Engineer: The target is sirohydrochlorin ferrochelatase from Gammaproteobacteria, possibly a single domain of it.

Target sequence: MKSLLLVAHGSRRAESNIEIATLAARLADKASGEYDIVEHAFLELADPLIPDGIERCIAKGATSVQVIPYFLARGTHVADDIPEQVAIKQAEYPDMDIRITRYLGTSDEMVDVLLTLAR

Starting antibody Fv: VH: EVQLVESGGGLVQPGGSLRLSCAASGFSPSVPGYHWVRQAPGKGLEWVASINTNDGSTSYADSVKGRFTISADTSKNTAYLQMNSLRAEDTAVYYCARAVSRVLLYWGQGTLVTVSS VL: DIQMTQSPSSLSASVGDRVTITCRASQSISRRLAWYQQKPGKAPKLLIYSALSRFSGVPSRFSGSRSGTDFTLTISSLQPEDFATYYCQQTDSYPVTFGQGTKVEIK

Folding the sequences together gives this model.
Amino acid sequence: MKSLLLVAHGSRRAESNIEIATLAARLADKASGEYDIVEHAFLELADPLIPDGIERCIAKGATSVQVIPYFLARGTHVADDIPEQVAIKQAEYPDMDIRITRYLGTSDEMVDVLLTLAR
Amino acid sequence: EVQLVESGGGLVQPGGSLRLSCAASGFSPSVPGYHWVRQAPGKGLEWVASINTNDGSTSYADSVKGRFTISADTSKNTAYLQMNSLRAEDTAVYYCARAVSRVLLYWGQGTLVTVSS
Amino acid sequence: DIQMTQSPSSLSASVGDRVTITCRASQSISRRLAWYQQKPGKAPKLLIYSALSRFSGVPSRFSGSRSGTDFTLTISSLQPEDFATYYCQQTDSYPVTFGQGTKVEIK
């Protein structure tokens, strides 16, 4: 079973974290037939944390986990922190396929999204 | 199954040298770090040195800079600690640990180094 | 260099007790803190990484928490195998530094 883990920074504002959880649910509906499992997680400040999000995918029967960083620009969190936590989880499950995709801000569609919002 | 086995400890006189080895098996390539951490009798943990096998970068505690050298041979899954100009305060159990960055995931059982006249 | 101040240095407790150990960093380290358990004559074992996350095989009675630069390891119901020395370690930067240790003894 293929899984997708949407990862955001997390916030002390519960409304912000609910927005991420809602986005993950919408992603699950759209990804139906391609990804069997869609979860979300946070780097800090909110549950679930990234290691727990990966564990949830595994517990649901995932044989692969693709981590999508929901970040617009590359900072130390995207460059260092997310890879570190994924690498520790990969060490715990050496036979699991756990990978990190390009972060959201690198999407080729970003300019079109911005223009759509302006209209 | 992961294993770490340290070797090369023993009794040495002040000013002498020893080379410690850390043989690793069963580790994923995603665990690139080797660290040495020592513990003097009845004392706490003291970090000594680290190497990242991905880029070869090393770091040392100030107490050992210029005297100790950490290295790794990835083809043998082995790290080394060359210890020169040994002092009485270097007496400790030396642990090898495998790491992601500075998180020490797995530890060996240690090897005793005694520096005494 | 980042100093890690751990307290208490020792404590006595009974099986079933809730045990709390604290660790304070001398500067902000975000959540970049690990906890280790060491039994006499044995190597340390990783318990908690990133302040809050249990490592593989660690029982759920162990938990970590963070408030600013203050970090806490909690054992919710102490078991006979939990009598050991506990160390915190900042994972933020070199040089790597540990707390002084907390010995947990049977009452």

Analyst: Every structure and outcome here is a computed prediction, not a measurement.

Engineer: Numbering sequentially along each chain, the first trial is light S30F, in CDR-L1. What does it do?

Analyst: It is predicted to boost binding. The serine makes a hydrogen bond to the target's E44. Phenylalanine gives that up but lies against target L43, E44, H77 and D81, so a broad ring seems to be worth more here than the small polar contact. The parent sequence, meaning the best design so far, now includes light F30.

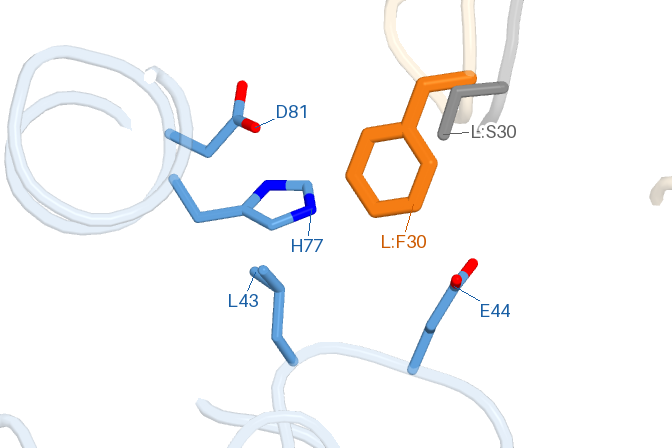
Light S30F beside target L43, E44, H77 and D81, with the old side chain gray, the new one orange and target residues blue. In every panel, a dashed line is a polar contact in that particular model; some don't hold up in repeat predictions, and the text doesn't count them.

Engineer: What about light R32P, in the same loop?

Analyst: That is predicted to diminish binding sharply. The arginine forms a salt bridge with target D81, whereas the proline variant cannot be placed on the target with confidence. Proline removes the charge and constrains the backbone, and either could be responsible. The arginine stays.

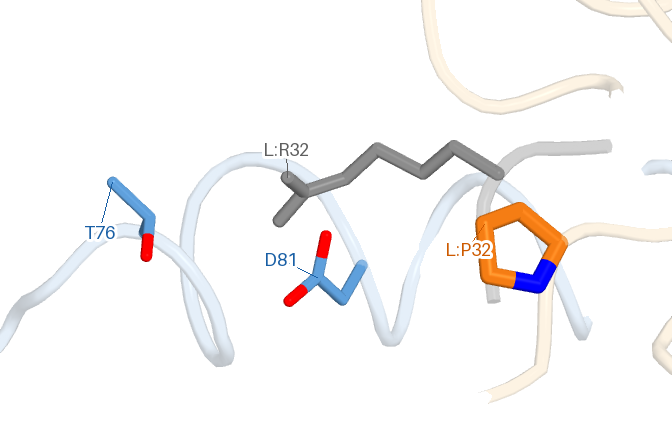
Light R32P with target T76 and D81.

Engineer: How does light S53L fare, in CDR-L2?

Analyst: Predicted binding diminishes. The serine rests against target P51, and leucine extends that contact to L49 and Q85. Light R31 also gains a salt bridge with target E44. However, light Y49 loses touch with target P51, and light L52 with target L49. The larger side chain may displace its neighbours, and the substitution is dropped.

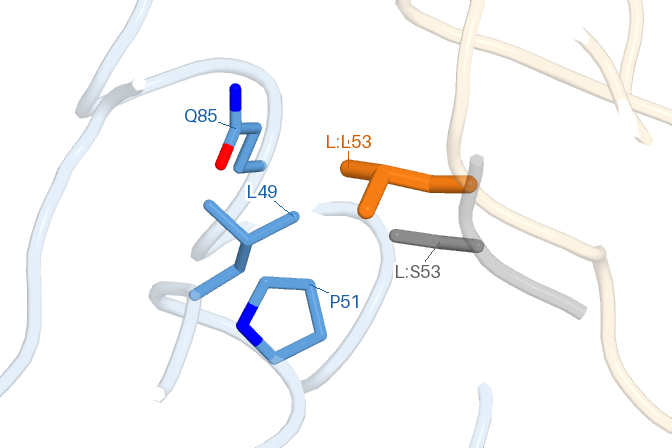
Light S53L with target L49, P51 and Q85.

Engineer: And heavy L105F, in CDR-H3?

Analyst: It is predicted to diminish binding greatly. Both side chains meet target I88, but with phenylalanine the antibody sits differently. Heavy S101 gains contact with target E84, and light F30 leaves target L43 for L45 and L49. Heavy S30 comes away from target Q90, and heavy V103 from I88. The ring is probably too bulky for the original fit, so leucine remains.

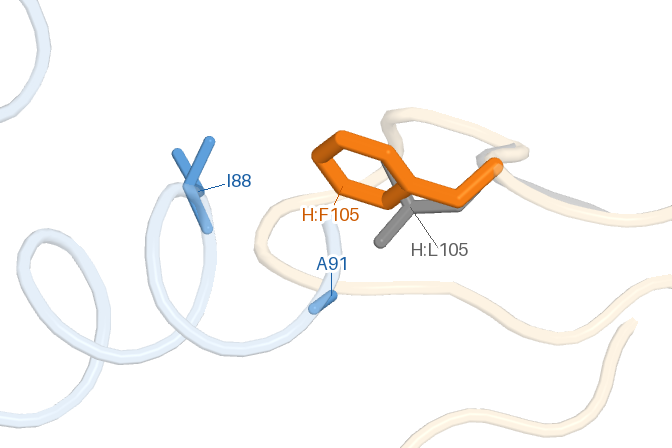
Heavy L105F with target I88 and A91, the old binder laid onto the new pose.

Engineer: What happens with light R32F?

Analyst: Binding is predicted to diminish steeply. The salt bridge to target D81 is gone, and no reliable binding arrangement emerges. Phenylalanine does not restrict the backbone as proline does, so the two results together suggest that the arginine's positive charge and reach are what matter. It is kept.

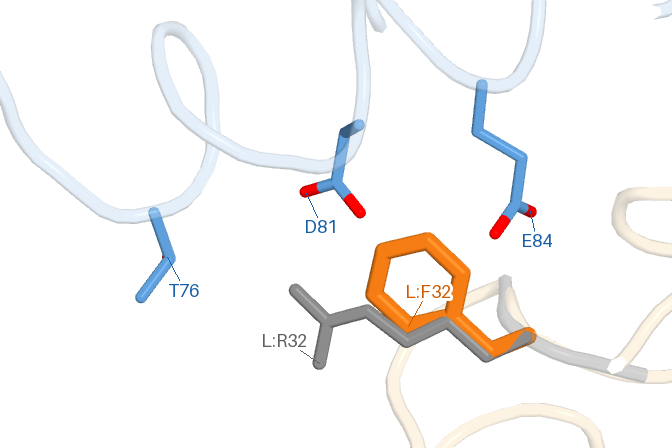
Light R32F with target T76, D81 and E84, the variant laid onto the earlier design's pose.

Engineer: Suppose the parent sequence takes light F30L.

Analyst: That trial is predicted to diminish binding by a wide margin. The ring's contacts with target L43, E44, H77 and D81 disappear, and leucine only grazes T76. Being hydrophobic is apparently not enough to cover this patch without the large, flat shape, so phenylalanine stays.

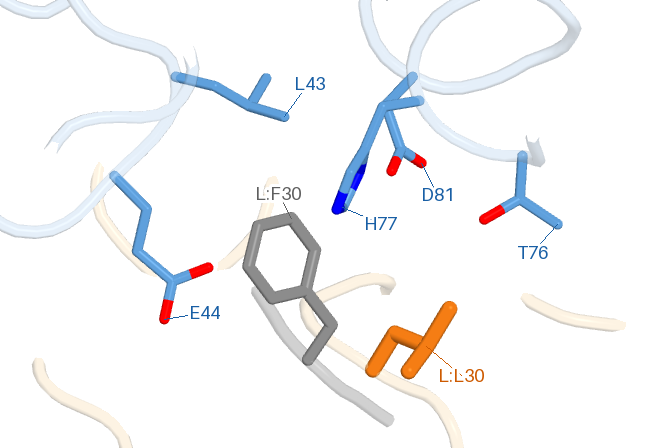
Light F30L with target L43, E44, T76, H77 and D81.

Engineer: What does light S53R do?

Analyst: It is predicted to diminish binding severely. Arginine keeps the serine's contact with target P51, reaches L49 and forms a salt bridge with D52. Meanwhile, light F30 loses target L43, H77 and D81. As with leucine, a larger residue here gains locally while contacts elsewhere suffer, which suggests that a small one lets the rest of the interface settle. Serine is retained.

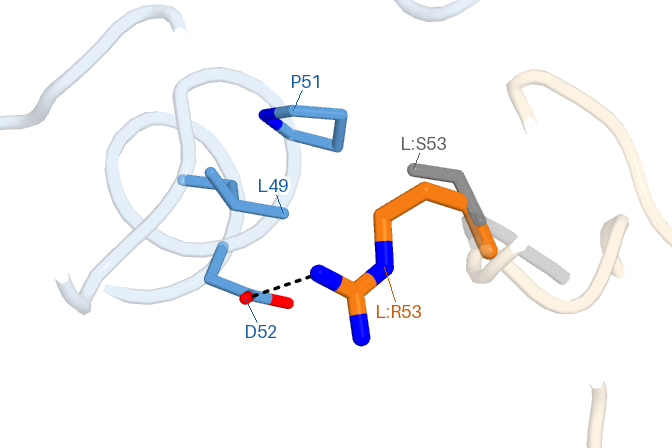
Light S53R with target L49, P51 and D52.

Engineer: How about light S50E, also in CDR-L2?

Analyst: The prediction is greatly diminished binding. The serine just brushes target E84 and Q85, and with glutamate the placement of the antibody becomes uncertain. A longer, negative side chain near E84 could bring both crowding and repulsion. It is not carried forward.

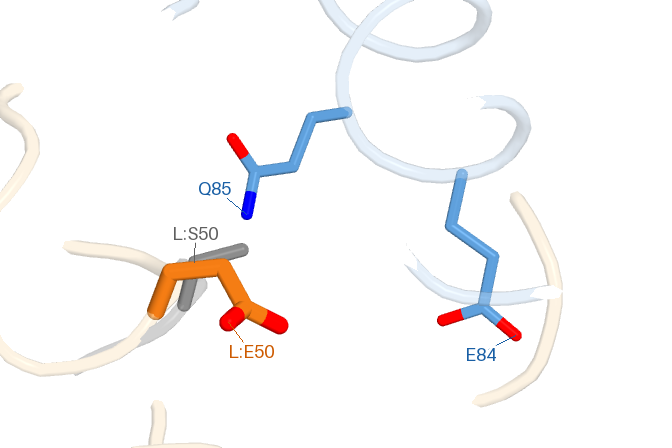
Light S50E with target E84 and Q85.

Engineer: And light R54N, further along that loop?

Analyst: Predicted binding is essentially unchanged. The arginine has no consistent partner on the target, and asparagine only skims E92. The position seems to contribute little with either residue, and the parent sequence keeps arginine.

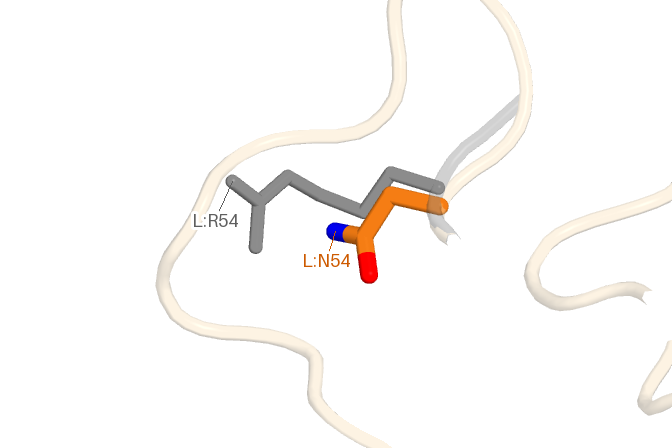
Light R54N, with no target residue close enough to be drawn.

Engineer: What comes of heavy V103L, in CDR-H3?

Analyst: This substitution is predicted to diminish binding. Valine touches target E84 and I88, while leucine holds only I88. Light F30 also loses target L43, and light F55 loses I88. Although the chemistry is similar, the longer side chain may disturb the close fit around I88. Valine stays.

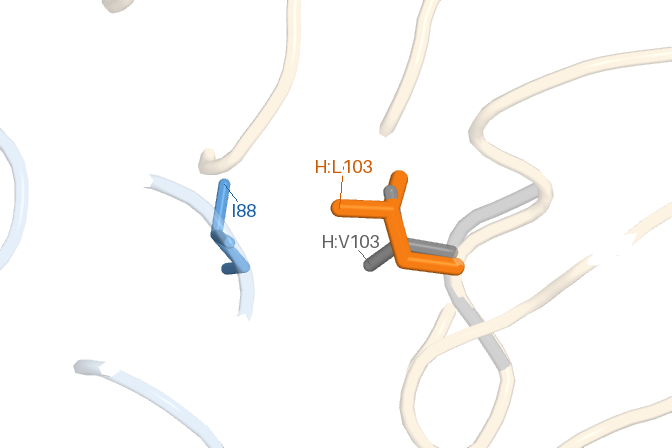
Heavy V103L with target I88, the old binder laid onto the new pose.

Engineer: What is the outcome for light S50T?

Analyst: Binding is predicted to diminish. Threonine presses against target Q85, where serine only lightly touches E84 and Q85. The contacts do not explain the loss, though together with the glutamate result it may mean there is little spare room. Serine remains.

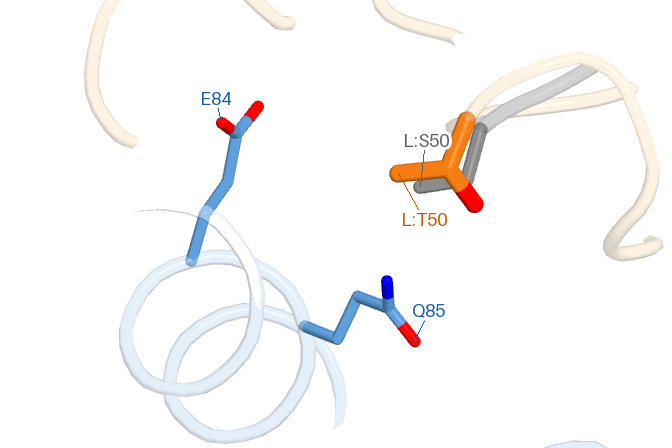
Light S50T with target E84 and Q85.

Engineer: How does heavy S101R do, in CDR-H3?

Analyst: It is predicted to boost binding. The serine hardly reaches target E84, but arginine lies along D80 and E84 and forms salt bridges with both. A long, positive side chain appears well matched to these acidic residues, which sit about a helical turn apart. Heavy R101 joins light F30 in the parent sequence.

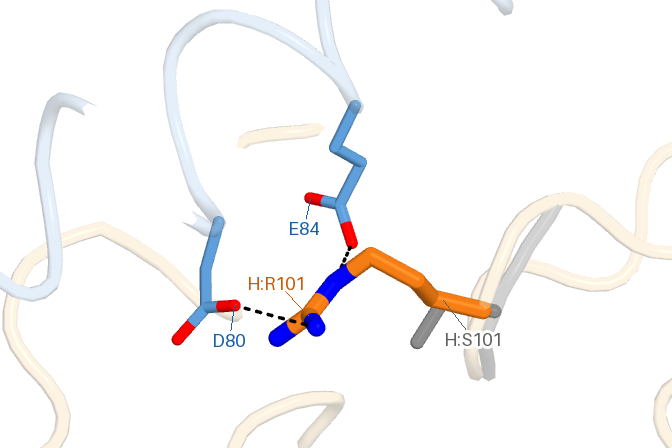
Heavy S101R with target D80 and E84.

Engineer: What about light Y49S, in the framework?

Analyst: Here predicted binding diminishes. Tyrosine lies against target P51 and I88, whereas serine makes only faint contact with I88. The ring probably covers nonpolar surface that a short side chain cannot, so tyrosine is kept.

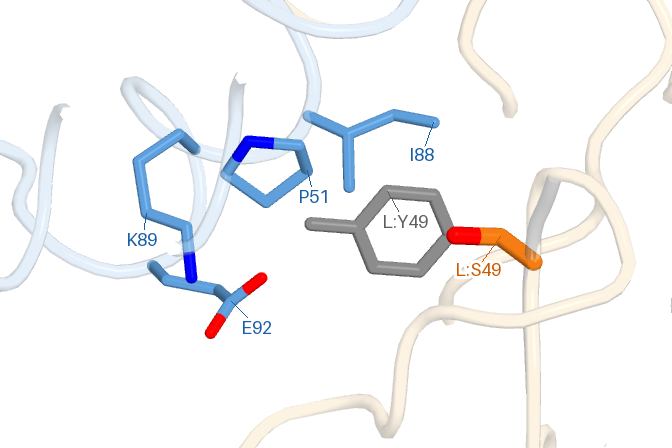
Light Y49S with target P51, I88, K89 and E92.

Engineer: And light Y49N?

Analyst: That too is predicted to diminish binding. Asparagine maintains contact with target I88 but not P51, and the backbone hydrogen bond between light S56 and target E92 is lost. Both replacements give up P51, which suggests that the tyrosine's value lies in spanning the gap from there to I88. The parent sequence is unchanged.

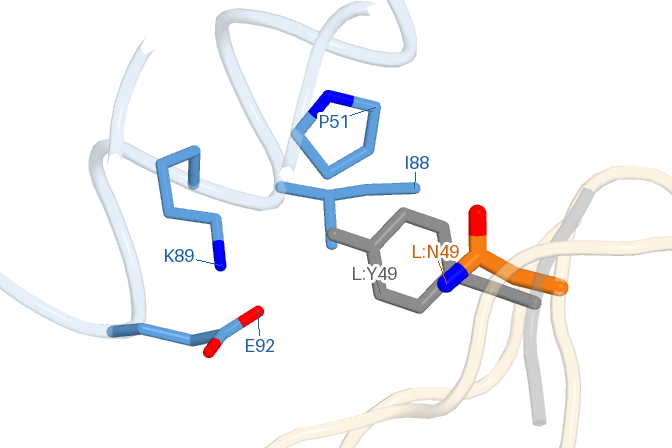
Light Y49N with target P51, I88, K89 and E92.

Engineer: What does light R31N do, in CDR-L1?

Analyst: It is predicted to boost binding. The arginine makes a hydrogen bond to the backbone of target L43, while asparagine only brushes that residue. These contacts do not account for the gain. A shorter, neutral side chain might be easier to accommodate between light F30 and R32, but that is conjecture. Light N31 enters the parent sequence.

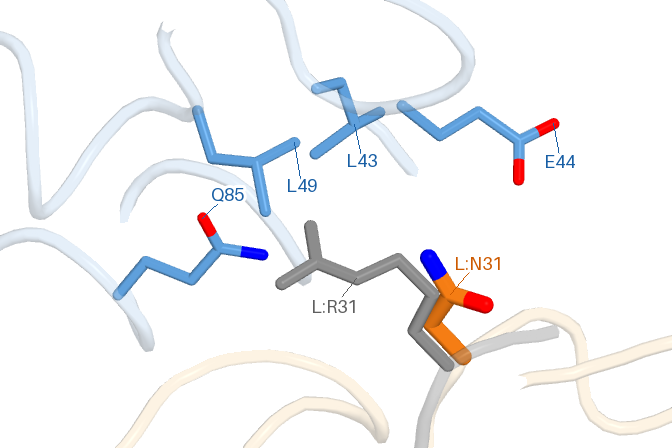
Light R31N with target L43, E44, L49 and Q85.

Engineer: And heavy V100M, in CDR-H3?

Analyst: Binding is predicted to diminish substantially. Valine nestles against target E84, A87 and I88. Methionine retains A87 and I88 but loses E84, and heavy S30 parts from target Q90. A compact, branched side chain seems to fit this helix face better than a long, flexible one, so valine stays.

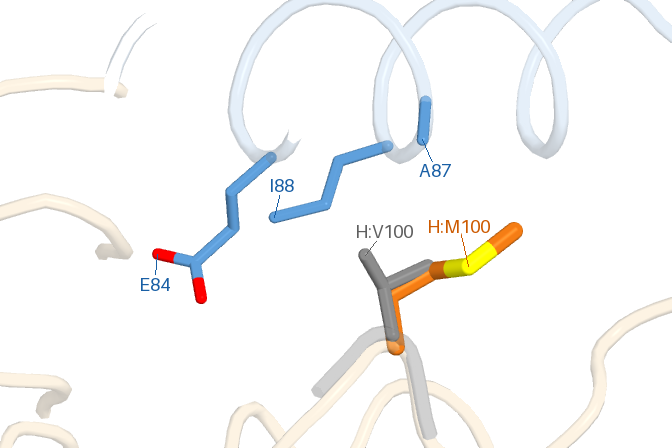
Heavy V100M with target E84, A87 and I88.

Engineer: Which design is best overall?

Analyst: The one combining light S30F, light R31N and heavy S101R. It is predicted to boost binding greatly over the starting antibody, and its interface is modelled with confidence.

Final sequence: VH: EVQLVESGGGLVQPGGSLRLSCAASGFSPSVPGYHWVRQAPGKGLEWVASINTNDGSTSYADSVKGRFTISADTSKNTAYLQMNSLRAEDTAVYYCARAVRRVLLYWGQGTLVTVSS VL: DIQMTQSPSSLSASVGDRVTITCRASQSIFNRLAWYQQKPGKAPKLLIYSALSRFSGVPSRFSGSRSGTDFTLTISSLQPEDFATYYCQQTDSYPVTFGQGTKVEIK

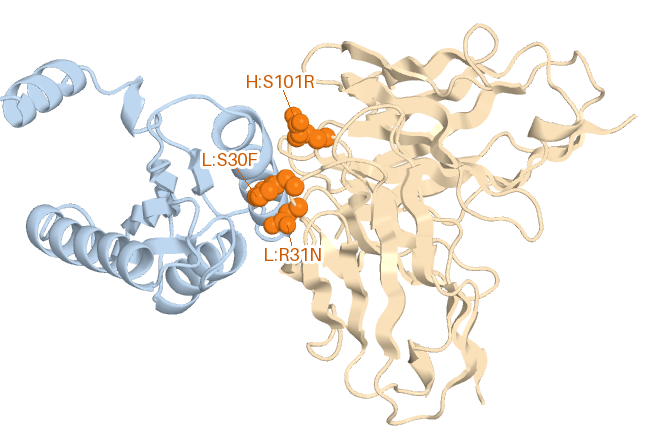
The whole final complex, with the target pale blue, the binder pale orange and side chains that differ from the start as orange spheres.

Engineer: What does this target want from a binder?

Analyst: The predictions favor positive charge facing its acidic helical surface, with light R32 at target D81 and heavy R101 at D80 and E84. In the final model, light R32 also hydrogen-bonds to target T76, and light R66 pairs with E44, though the latter position is untested.

They also favor a closely fitted hydrophobic cluster around target I88, made of heavy V100, V103 and L105 with light Y49 and F55. Aromatic rings suit light position 49, which also reaches target P51, and light position 30, across target L43, E44, H77 and D81. Small serines are preferred at light 53 and at light 50, which hydrogen-bonds to target Q85 in the final model. Asparagine is preferred to arginine at light 31, for reasons that remain unclear.

They argue against removing the arginine at light 32 or the rings at light 30 and 49, enlarging the CDR-H3 hydrophobic residues or those serines, and placing an acidic side chain near target E84. A new contact, even a salt bridge, can accompany weaker predicted binding when established contacts are lost elsewhere.